# A nanobody against ribosomal protein bL21c

The surface this nanobody covers on the large ribosomal subunit protein bL21c is a patch of short strands and adjoining loops, where hydrophobic side chains lie among charged ones.

Target sequence: MLYAIIEASGKQLWIEPGFFYDLNRIEANPGDSIFFERVLLVKNNEEILVGNPCLSRVKVEATVLRHLRAKKVLVYKMKPKKGTRLKQGHRQDLTRIMINSIHINNKVVTK

Starting nanobody: QVQLVESGGGLVQAGGSLRLSCAASESLSNLNSMGWFRQAPGPEREFVATITLTEFILYYRNSVKGRFTISRDNAKNTVYLQMNNMKPEDTAVYYCAASKRPYTLRAEEFAYWGQGTQVTVSS

Structure prediction before any mutation:
């Protein structure tokens, strides 16, 4: 069992190599590799490494898959309102990433 | 107006290492991104490495990945580029760049630039 907990998009995410996740917009092109530096924990089979608060020798490599926008969220009010208040739709800009690998001491860790 | 000052350039033999520094005139917390670009003899300035200062996501040009490491020291308002296992093709003027905007992965999107520092790798 191989996974990590990273801090990204203002929250903690449990990630595994080979899975994809949607994060707040990241300034990178689809197909590019990026690295997450804020890694809080790594579970590698029976070994658990816990950061204080982050593991300094651990990075998580990911590939940017695409950019997208979350579904529209309408804020509050049951009654459609008037010209004094425009539609308050909000759609979060997101980036879908694929987790490639976890690196410990610059070496890729395999399941 | 953000001012950037690079240092640490110079001559190094192939396989050697150099560390570049870029000191910013204001707190790194006021910036969205910082990074390094380089211009070899020839027409084009190329991306080398960037770090987002809001999320600490690292991004490297493929040809330097594994050899170069970008880092920061918030107390000194400084970003570093550690260059290991250097090759003659790494010879260039290295520029530090910064942006306060969230969409800054291209050189033309960076608003603030240093004067550049020469890095030369001898064979």
């Amino acid at each position: 069992m191989l996974y990590a907990i990273i801090e990204a998009s203002g929250k903690q995410l449990w990630i595994e190599p080979g899975f994809f996740y949607d994060l707040n917009r990241i300034e990178a092109n689809p197909g590019d590799s990026i690295f997450f530096e804020r890694v809080l924990l790594v579970k590698n089979n029976e070994e658990i490494l816990v950061g204080n608060p982050c593991l300094s020798r651990v990075k998580v490599e990911a590939t940017v898959l695409r950019h997208l926008r979350a579904k529209k969220v309408l804020v509050y009010k049951m009654k459609p309102k008037k010209g004094t208040r425009l539609k308050q739709g909000h759609r979060q800009d997101l980036t879908r990433i694929m987790i490639n690998s976890i690196h410990i001491n610059n070496k890729v860790v395999t399941k | 107006q953000v001012q950037l000052v690079e240092s640490g350039g110079g001559l190094v033999q192939a396989g050697g290492s150099l560390r570049l520094s870029c000191a910013a005139s204001e707190s790194l917390s006021n910036l969205n991104s910082m990074g390094w670009f380089r211009q070899a003899p020839g027409p084009e300035r190329e991306f080398v490495a960037t770090i987002t200062l809001t999320e600490f996501i690292l991004y490297y040009r493929n040809s330097v990945k594994g050899r170069f490491t970008i880092s920061r020291d918030n107390a000194k308002n400084t970003v570093y580029l550690q260059m290991n296992n250097m090759k003659p093709e790494d010879t260039a003027v290295y520029y530090c760049a910064a942006s306060k905007r969230p969409y800054t992965l291209r050189a033309e999107e960076f608003a603030y630039w240093g004067q550049g520092t020469q890095v030369t790798v001898s064979s």

All structures and outcomes here are computed by a model, and none has been tested in the laboratory. Numbering runs sequentially along each chain, with no antibody scheme applied.

At the start, the nanobody's CDR2 loop lies along the target strand bearing I34, F35 and F36, while CDR3 brushes target E27. Two framework residues form salt bridges, K65 with target E61 and R72 with target E37. Every substitution is in the nanobody, and each variant is compared with the incumbent, the best design so far.

## CDR2 and the neighbouring CDR3 loop

What does I57V/P102E/Y103M/T104A do?

Result: Predicted binding is greatly reduced. In CDR2, I57 rests against target I26, I34 and F36, and valine offers that hydrophobic cluster one carbon less. The three CDR3 residues only graze target E27, which a new glutamate might repel. The variant has no reliable pose, so these explanations are inferences.

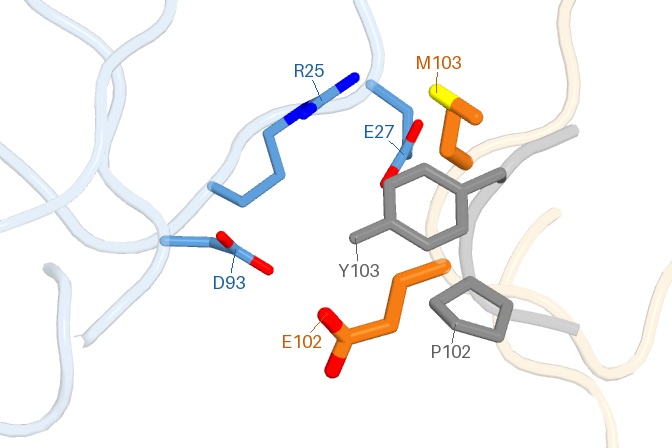
Y103M and P102E, overlaid on the earlier pose near target R25, E27 and D93, with old side chains gray, new ones orange and target residues blue. These views use one predicted model apiece and draw its polar contacts as dashes; the text goes by what most predictions agree on, which may be fewer bonds.

How does E55S/F56S/L58W/P102K fare?

Result: The set is predicted to be very damaging. In the incumbent, E55 hydrogen-bonds to the backbone of target S9, F56 leans on target R38, and L58 pairs its backbone with target F35. Two serines and a bulky tryptophan remodel this whole stretch, and the model cannot place the variant with confidence.

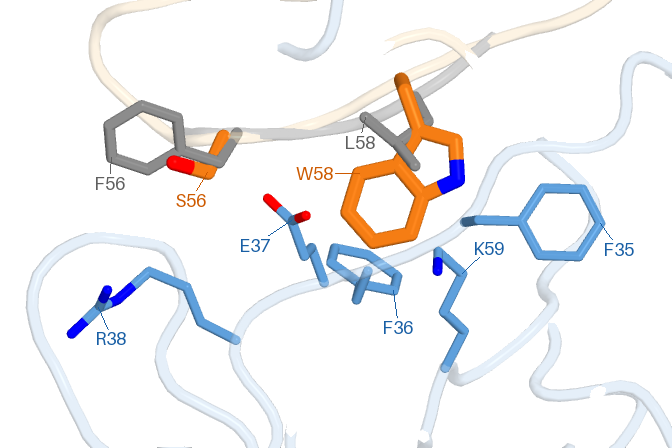
L58W and F56S, overlaid on the earlier pose beside target F35, E37, R38 and K59.

What follows from I57S in CDR2 with P102F in CDR3?

Result: The pair is predicted to be highly harmful, and no dependable pose emerges. Serine is small and polar, probably a poor replacement for isoleucine against target I26, I34 and F36. Replacing proline could also loosen CDR3.

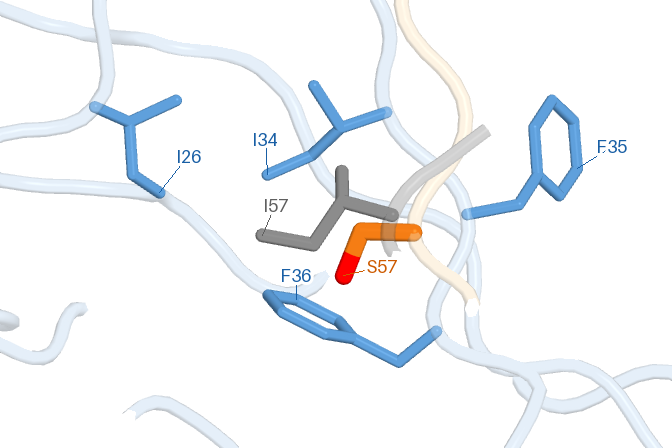
I57S beside target I26, I34, F35 and F36.

What is the effect of F56L/L58I/Y59E/L105Y?

Result: Predicted binding is sharply reduced. Leucine and isoleucine keep positions 56 and 58 hydrophobic but change their shapes. Y59E puts a charge where a ring meets target A28, plausibly unwelcome with target E27 next door. With the pose uncertain, the four effects cannot be separated.

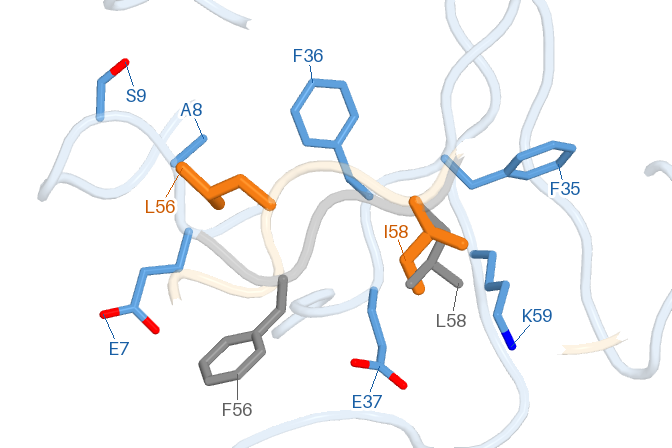
F56L and L58I, overlaid on the earlier pose near target S9, F35, E37 and K59.

## Around the rim of the interface

What happens with N30S/T52D/T104I/E109D, spread over all three CDRs?

Result: The combination is predicted to be damaging, and its placement is unresolved. N30, T52 and E109 have no lasting contact with the target, and T104 only skims target E27. The contacts do not explain the loss.

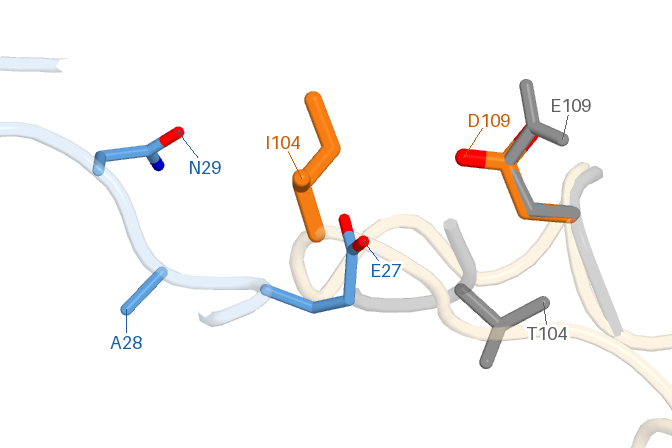
T104I and E109D, overlaid on the earlier pose near target E27, A28 and N29.

## CDR2 along the target strand

How does F56Y/L58D/Y59H/Y103A compare?

Result: Predicted binding is reduced. Positions 56 and 59 keep rings, but aspartate replaces a leucine that lies against target F35 and K59. A carboxylate may suit the lysine, yet it is a poor partner for the phenyl ring. No trustworthy pose is available to test that reading.

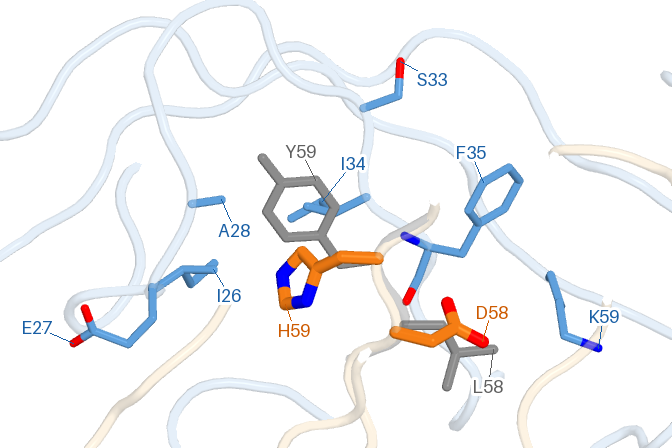
Y59H and L58D, overlaid on the earlier pose near target A28, I34, F35 and K59.

What comes of N32D/E55D/F56G/E109D?

Result: This variant is predicted to be very harmful and has no settled pose. E55D shortens the side chain that reaches target S9. F56G removes the ring against target R38 and may make CDR2 too flexible. N32 and E109 have no steady contacts to lose.

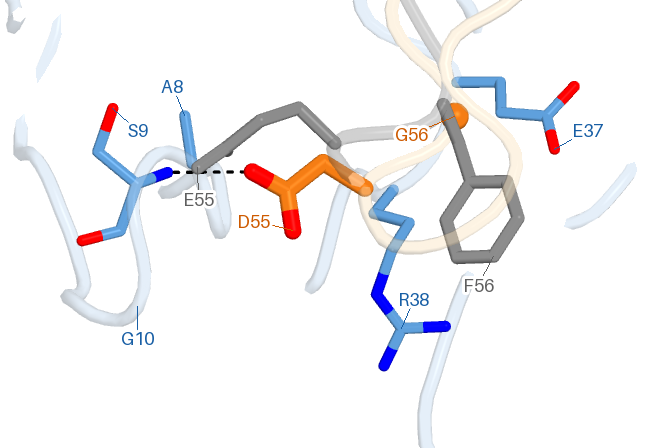
F56G and E55D near target A8, S9, E37 and R38.

What about L58V/Y103F?

Result: Although both substitutions are chemically modest, predicted binding is greatly reduced, with no clear placement. Valine may be too short to cover target F35 as leucine does. Y103F removes a hydroxyl from a residue lightly touching target R25 and E27. Either could be responsible.

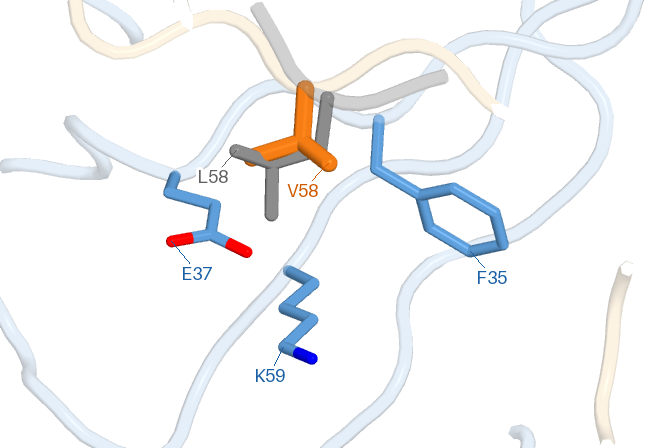
L58V beside target F35, E37 and K59.

What does T54V/E55D/F56A/Y103K do?

Result: The set is predicted to be advantageous and becomes the incumbent. A56 still touches target R38, and now also contacts target E37 and forms a backbone-to-backbone hydrogen bond with it. L58 gains contact with target E37 too. D55 only grazes target E7 and S9, while V54 and K103 make no steady contact.

A small side chain at 56 may let the two backbones approach, with alanine holding the loop more firmly than the glycine tried earlier. No substitution is tested alone, however.

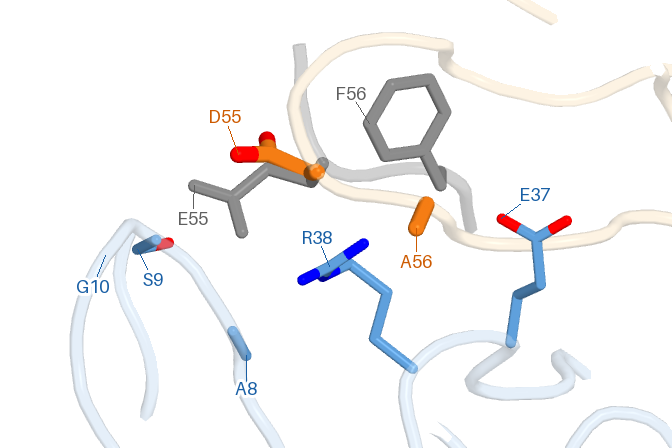
F56A and E55D near target A8, S9, E37 and R38.

How does A56H/L58K fare on this incumbent?

Result: The pair is predicted to be severely damaging, and the pose becomes uncertain. Histidine restores bulk where A56 pairs with target E37. Lysine at 58 might attract that glutamate, but it also brings a positive charge near target F35 and K59.

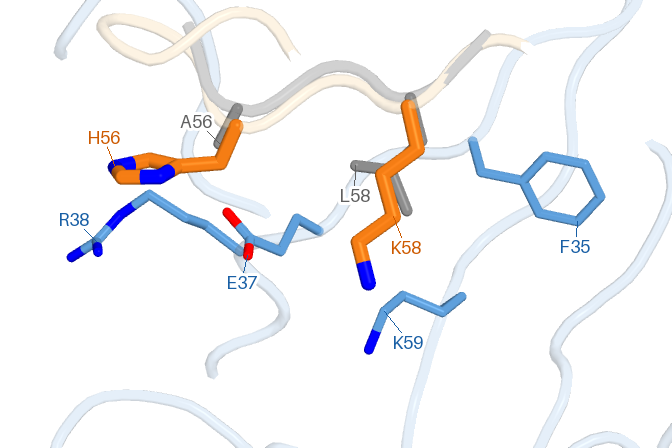
L58K and A56H, overlaid on the earlier pose beside target F35, E37, R38 and K59.

What is the outcome of A56E/I57L?

Result: Predicted binding is much reduced. Glutamate at 56 could pair with target R38, but could equally be repelled by target E37. Leucine branches differently from isoleucine and may fit less well against target I26, I34 and F36. Without a credible pose, neither idea is established.

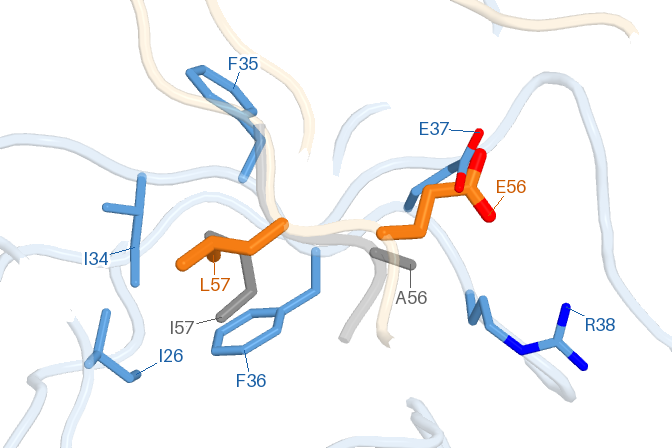
I57L and A56E, overlaid on the earlier pose near target I26, I34, F36, E37 and R38.

What happens with Y59N in CDR2 and T104P in CDR3?

Result: Together they are predicted to be highly harmful, leaving the placement unclear. Y59 lies against target I34 in this incumbent, and asparagine offers far less nonpolar surface. Proline could also distort CDR3 where it brushes target E27.

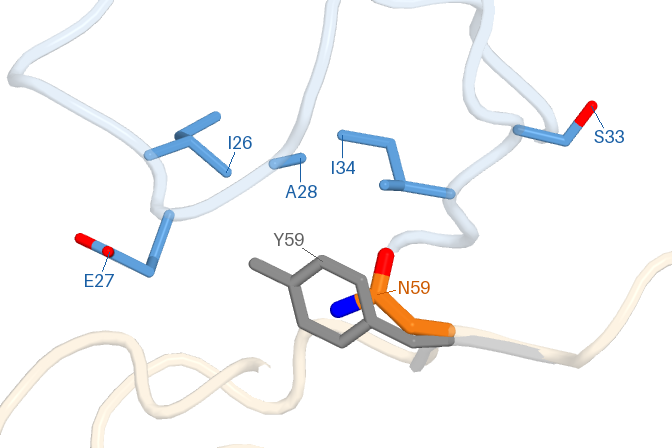
Y59N, overlaid on the earlier pose near target I26, A28 and I34.

How does D55M/A56T compare?

Result: Predicted binding is heavily reduced, and no reliable pose is found. Methionine removes the carboxylate near target E7 and S9. Threonine branches right beside the backbone and might hinder the pairing of position 56 with target E37.

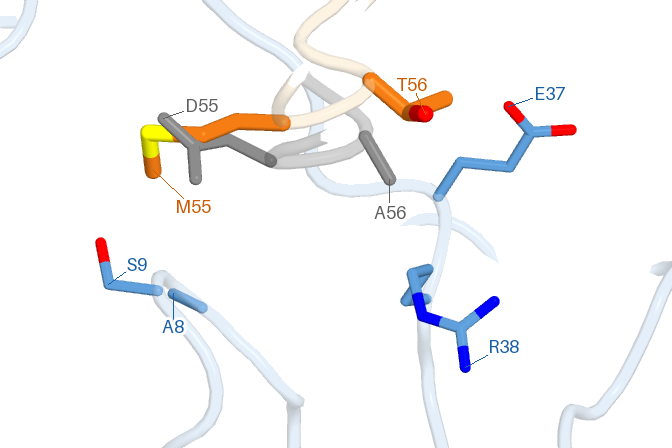
A56T and D55M near target A8, S9, E37 and R38.

## The strand contact and its surrounding loops

What follows from D55E/L58V/T104S/L105F?

Result: The combination is predicted to be very damaging and cannot be placed securely. Position 55 regains its starting glutamate, and the CDR3 substitutions alter light contacts with target E27 and D32. Valine again shortens the side chain lying on target F35, E37 and K59. Two losses with L58V make it suspect, though both include other substitutions.

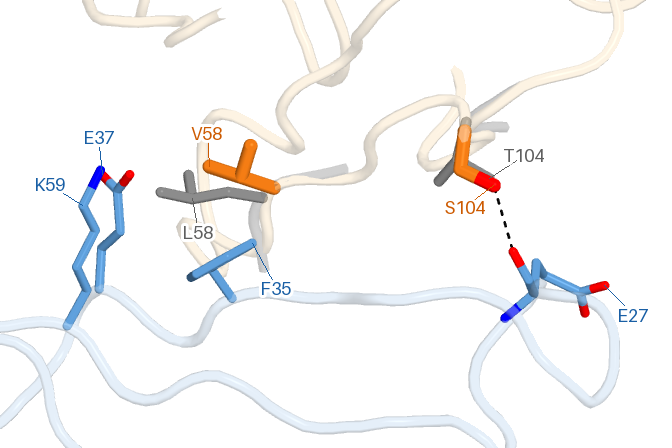
L58V and T104S near target E27, F35, E37 and K59.

What does N30S in CDR1 with T52D in CDR2 do?

Result: The pair is predicted to be helpful and is carried forward. Neither position touches the target steadily, before or after, so the effect is probably indirect, perhaps through loop shape. Framework Y60 gains a backbone-to-backbone hydrogen bond with target S33, and N62 now contacts target G31 and makes a backbone hydrogen bond to target D32. Meanwhile A56 stops packing against target E37, and I57 loses target I26 and I34.

The same pair appeared in a losing variant with T104I/E109D. Those companions or the different starting point could account for the contrast.

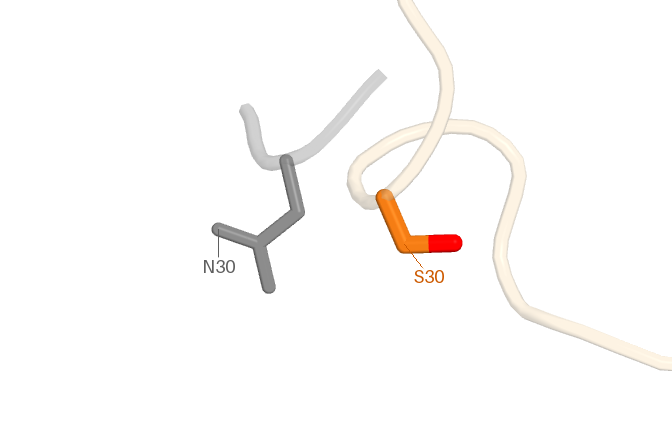
N30S, with no target residue close enough to be drawn.

What is the effect of V54S/D55S/I57N/Y59W, all in CDR2?

Result: Predicted binding is drastically reduced. In this incumbent, V54 makes a backbone hydrogen bond to target R38, D55 hydrogen-bonds to target S9, I57 meets target F36, and Y59 covers target I26 and I34. Serine may not reach S9, asparagine is polar, and tryptophan may crowd its site. The variant's own pose is too uncertain to tell.

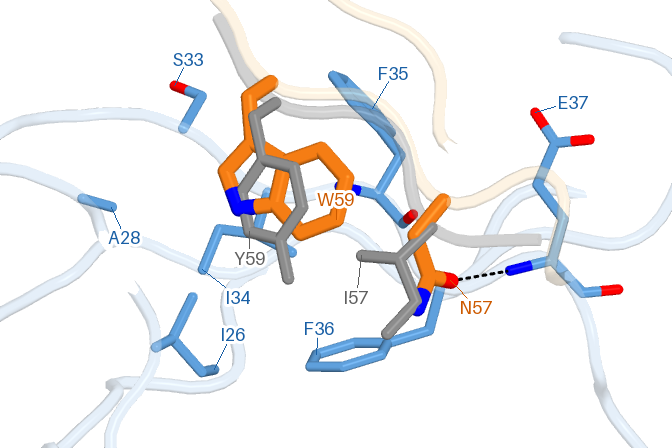
Y59W and I57N beside target I26, I34, F35 and F36.

How does L58Y in CDR2 with K100R in CDR3 fare?

Result: Predicted binding is improved, and both substitutions are kept. Y58 preserves the backbone pairing with target F35 and the contact with target E37, but loses leucine's packing against F35. Position 100 makes no steady contact as either lysine or arginine, while nearby R106 gains contact with target E27. The gain could come from the tyrosine ring or from a shift in CDR3.

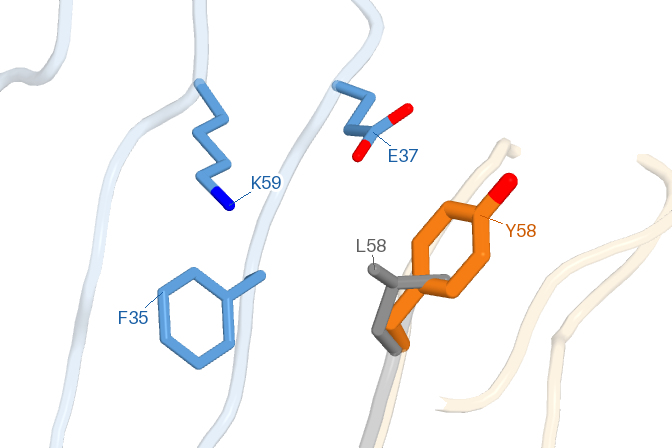
L58Y beside target F35, E37 and K59.

## The whole interface

This last incumbent is the best design overall, carrying N30S/T52D/T54V/E55D/F56A/L58Y/K100R/Y103K. Its predicted binding is greatly improved over the start, and its interface is modelled with confidence.

Final nanobody: QVQLVESGGGLVQAGGSLRLSCAASESLSSLNSMGWFRQAPGPEREFVATIDLVDAIYYYRNSVKGRFTISRDNAKNTVYLQMNNMKPEDTAVYYCAASRRPKTLRAEEFAYWGQGTQVTVSS

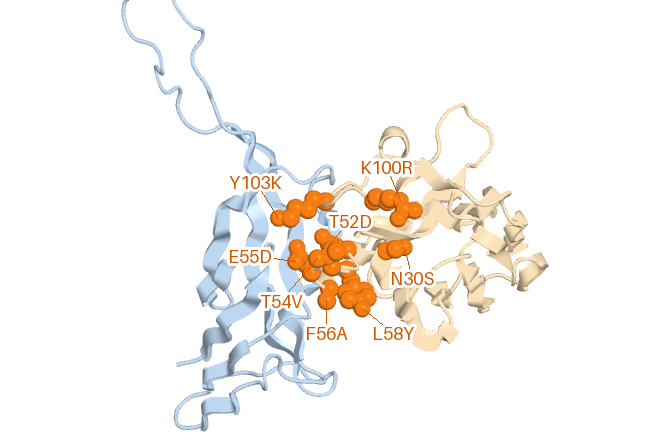
The final complex, with the target pale blue, the nanobody pale orange and side chains that differ from the start as orange spheres.

The predictions favor a binder that pairs its backbone with the target's strand: A56 with target E37, Y58 with target F35, and Y60 with target S33. Position 56 does best with alanine. Position 58 accommodates leucine or tyrosine, and its side chain need not cover target F35, which Y60 does.

Hydrophobic side chains suit the adjoining patch, with I57 on target F36 and Y59 on target I26 and I34. Polar ones suit the edges, where D55 and K103 hydrogen-bond to target S9, N62 meets target G31 and D32, and K65 forms a salt bridge with target E61. From CDR3, L105 lies against target E27 and A28, and R106 against target E27.

The predictions discourage glycine or bulk at 56, replacing I57 or Y59, and charged or beta-branched side chains at 58. Because every variant combines substitutions, these are patterns across variants, and no single residue's effect is isolated.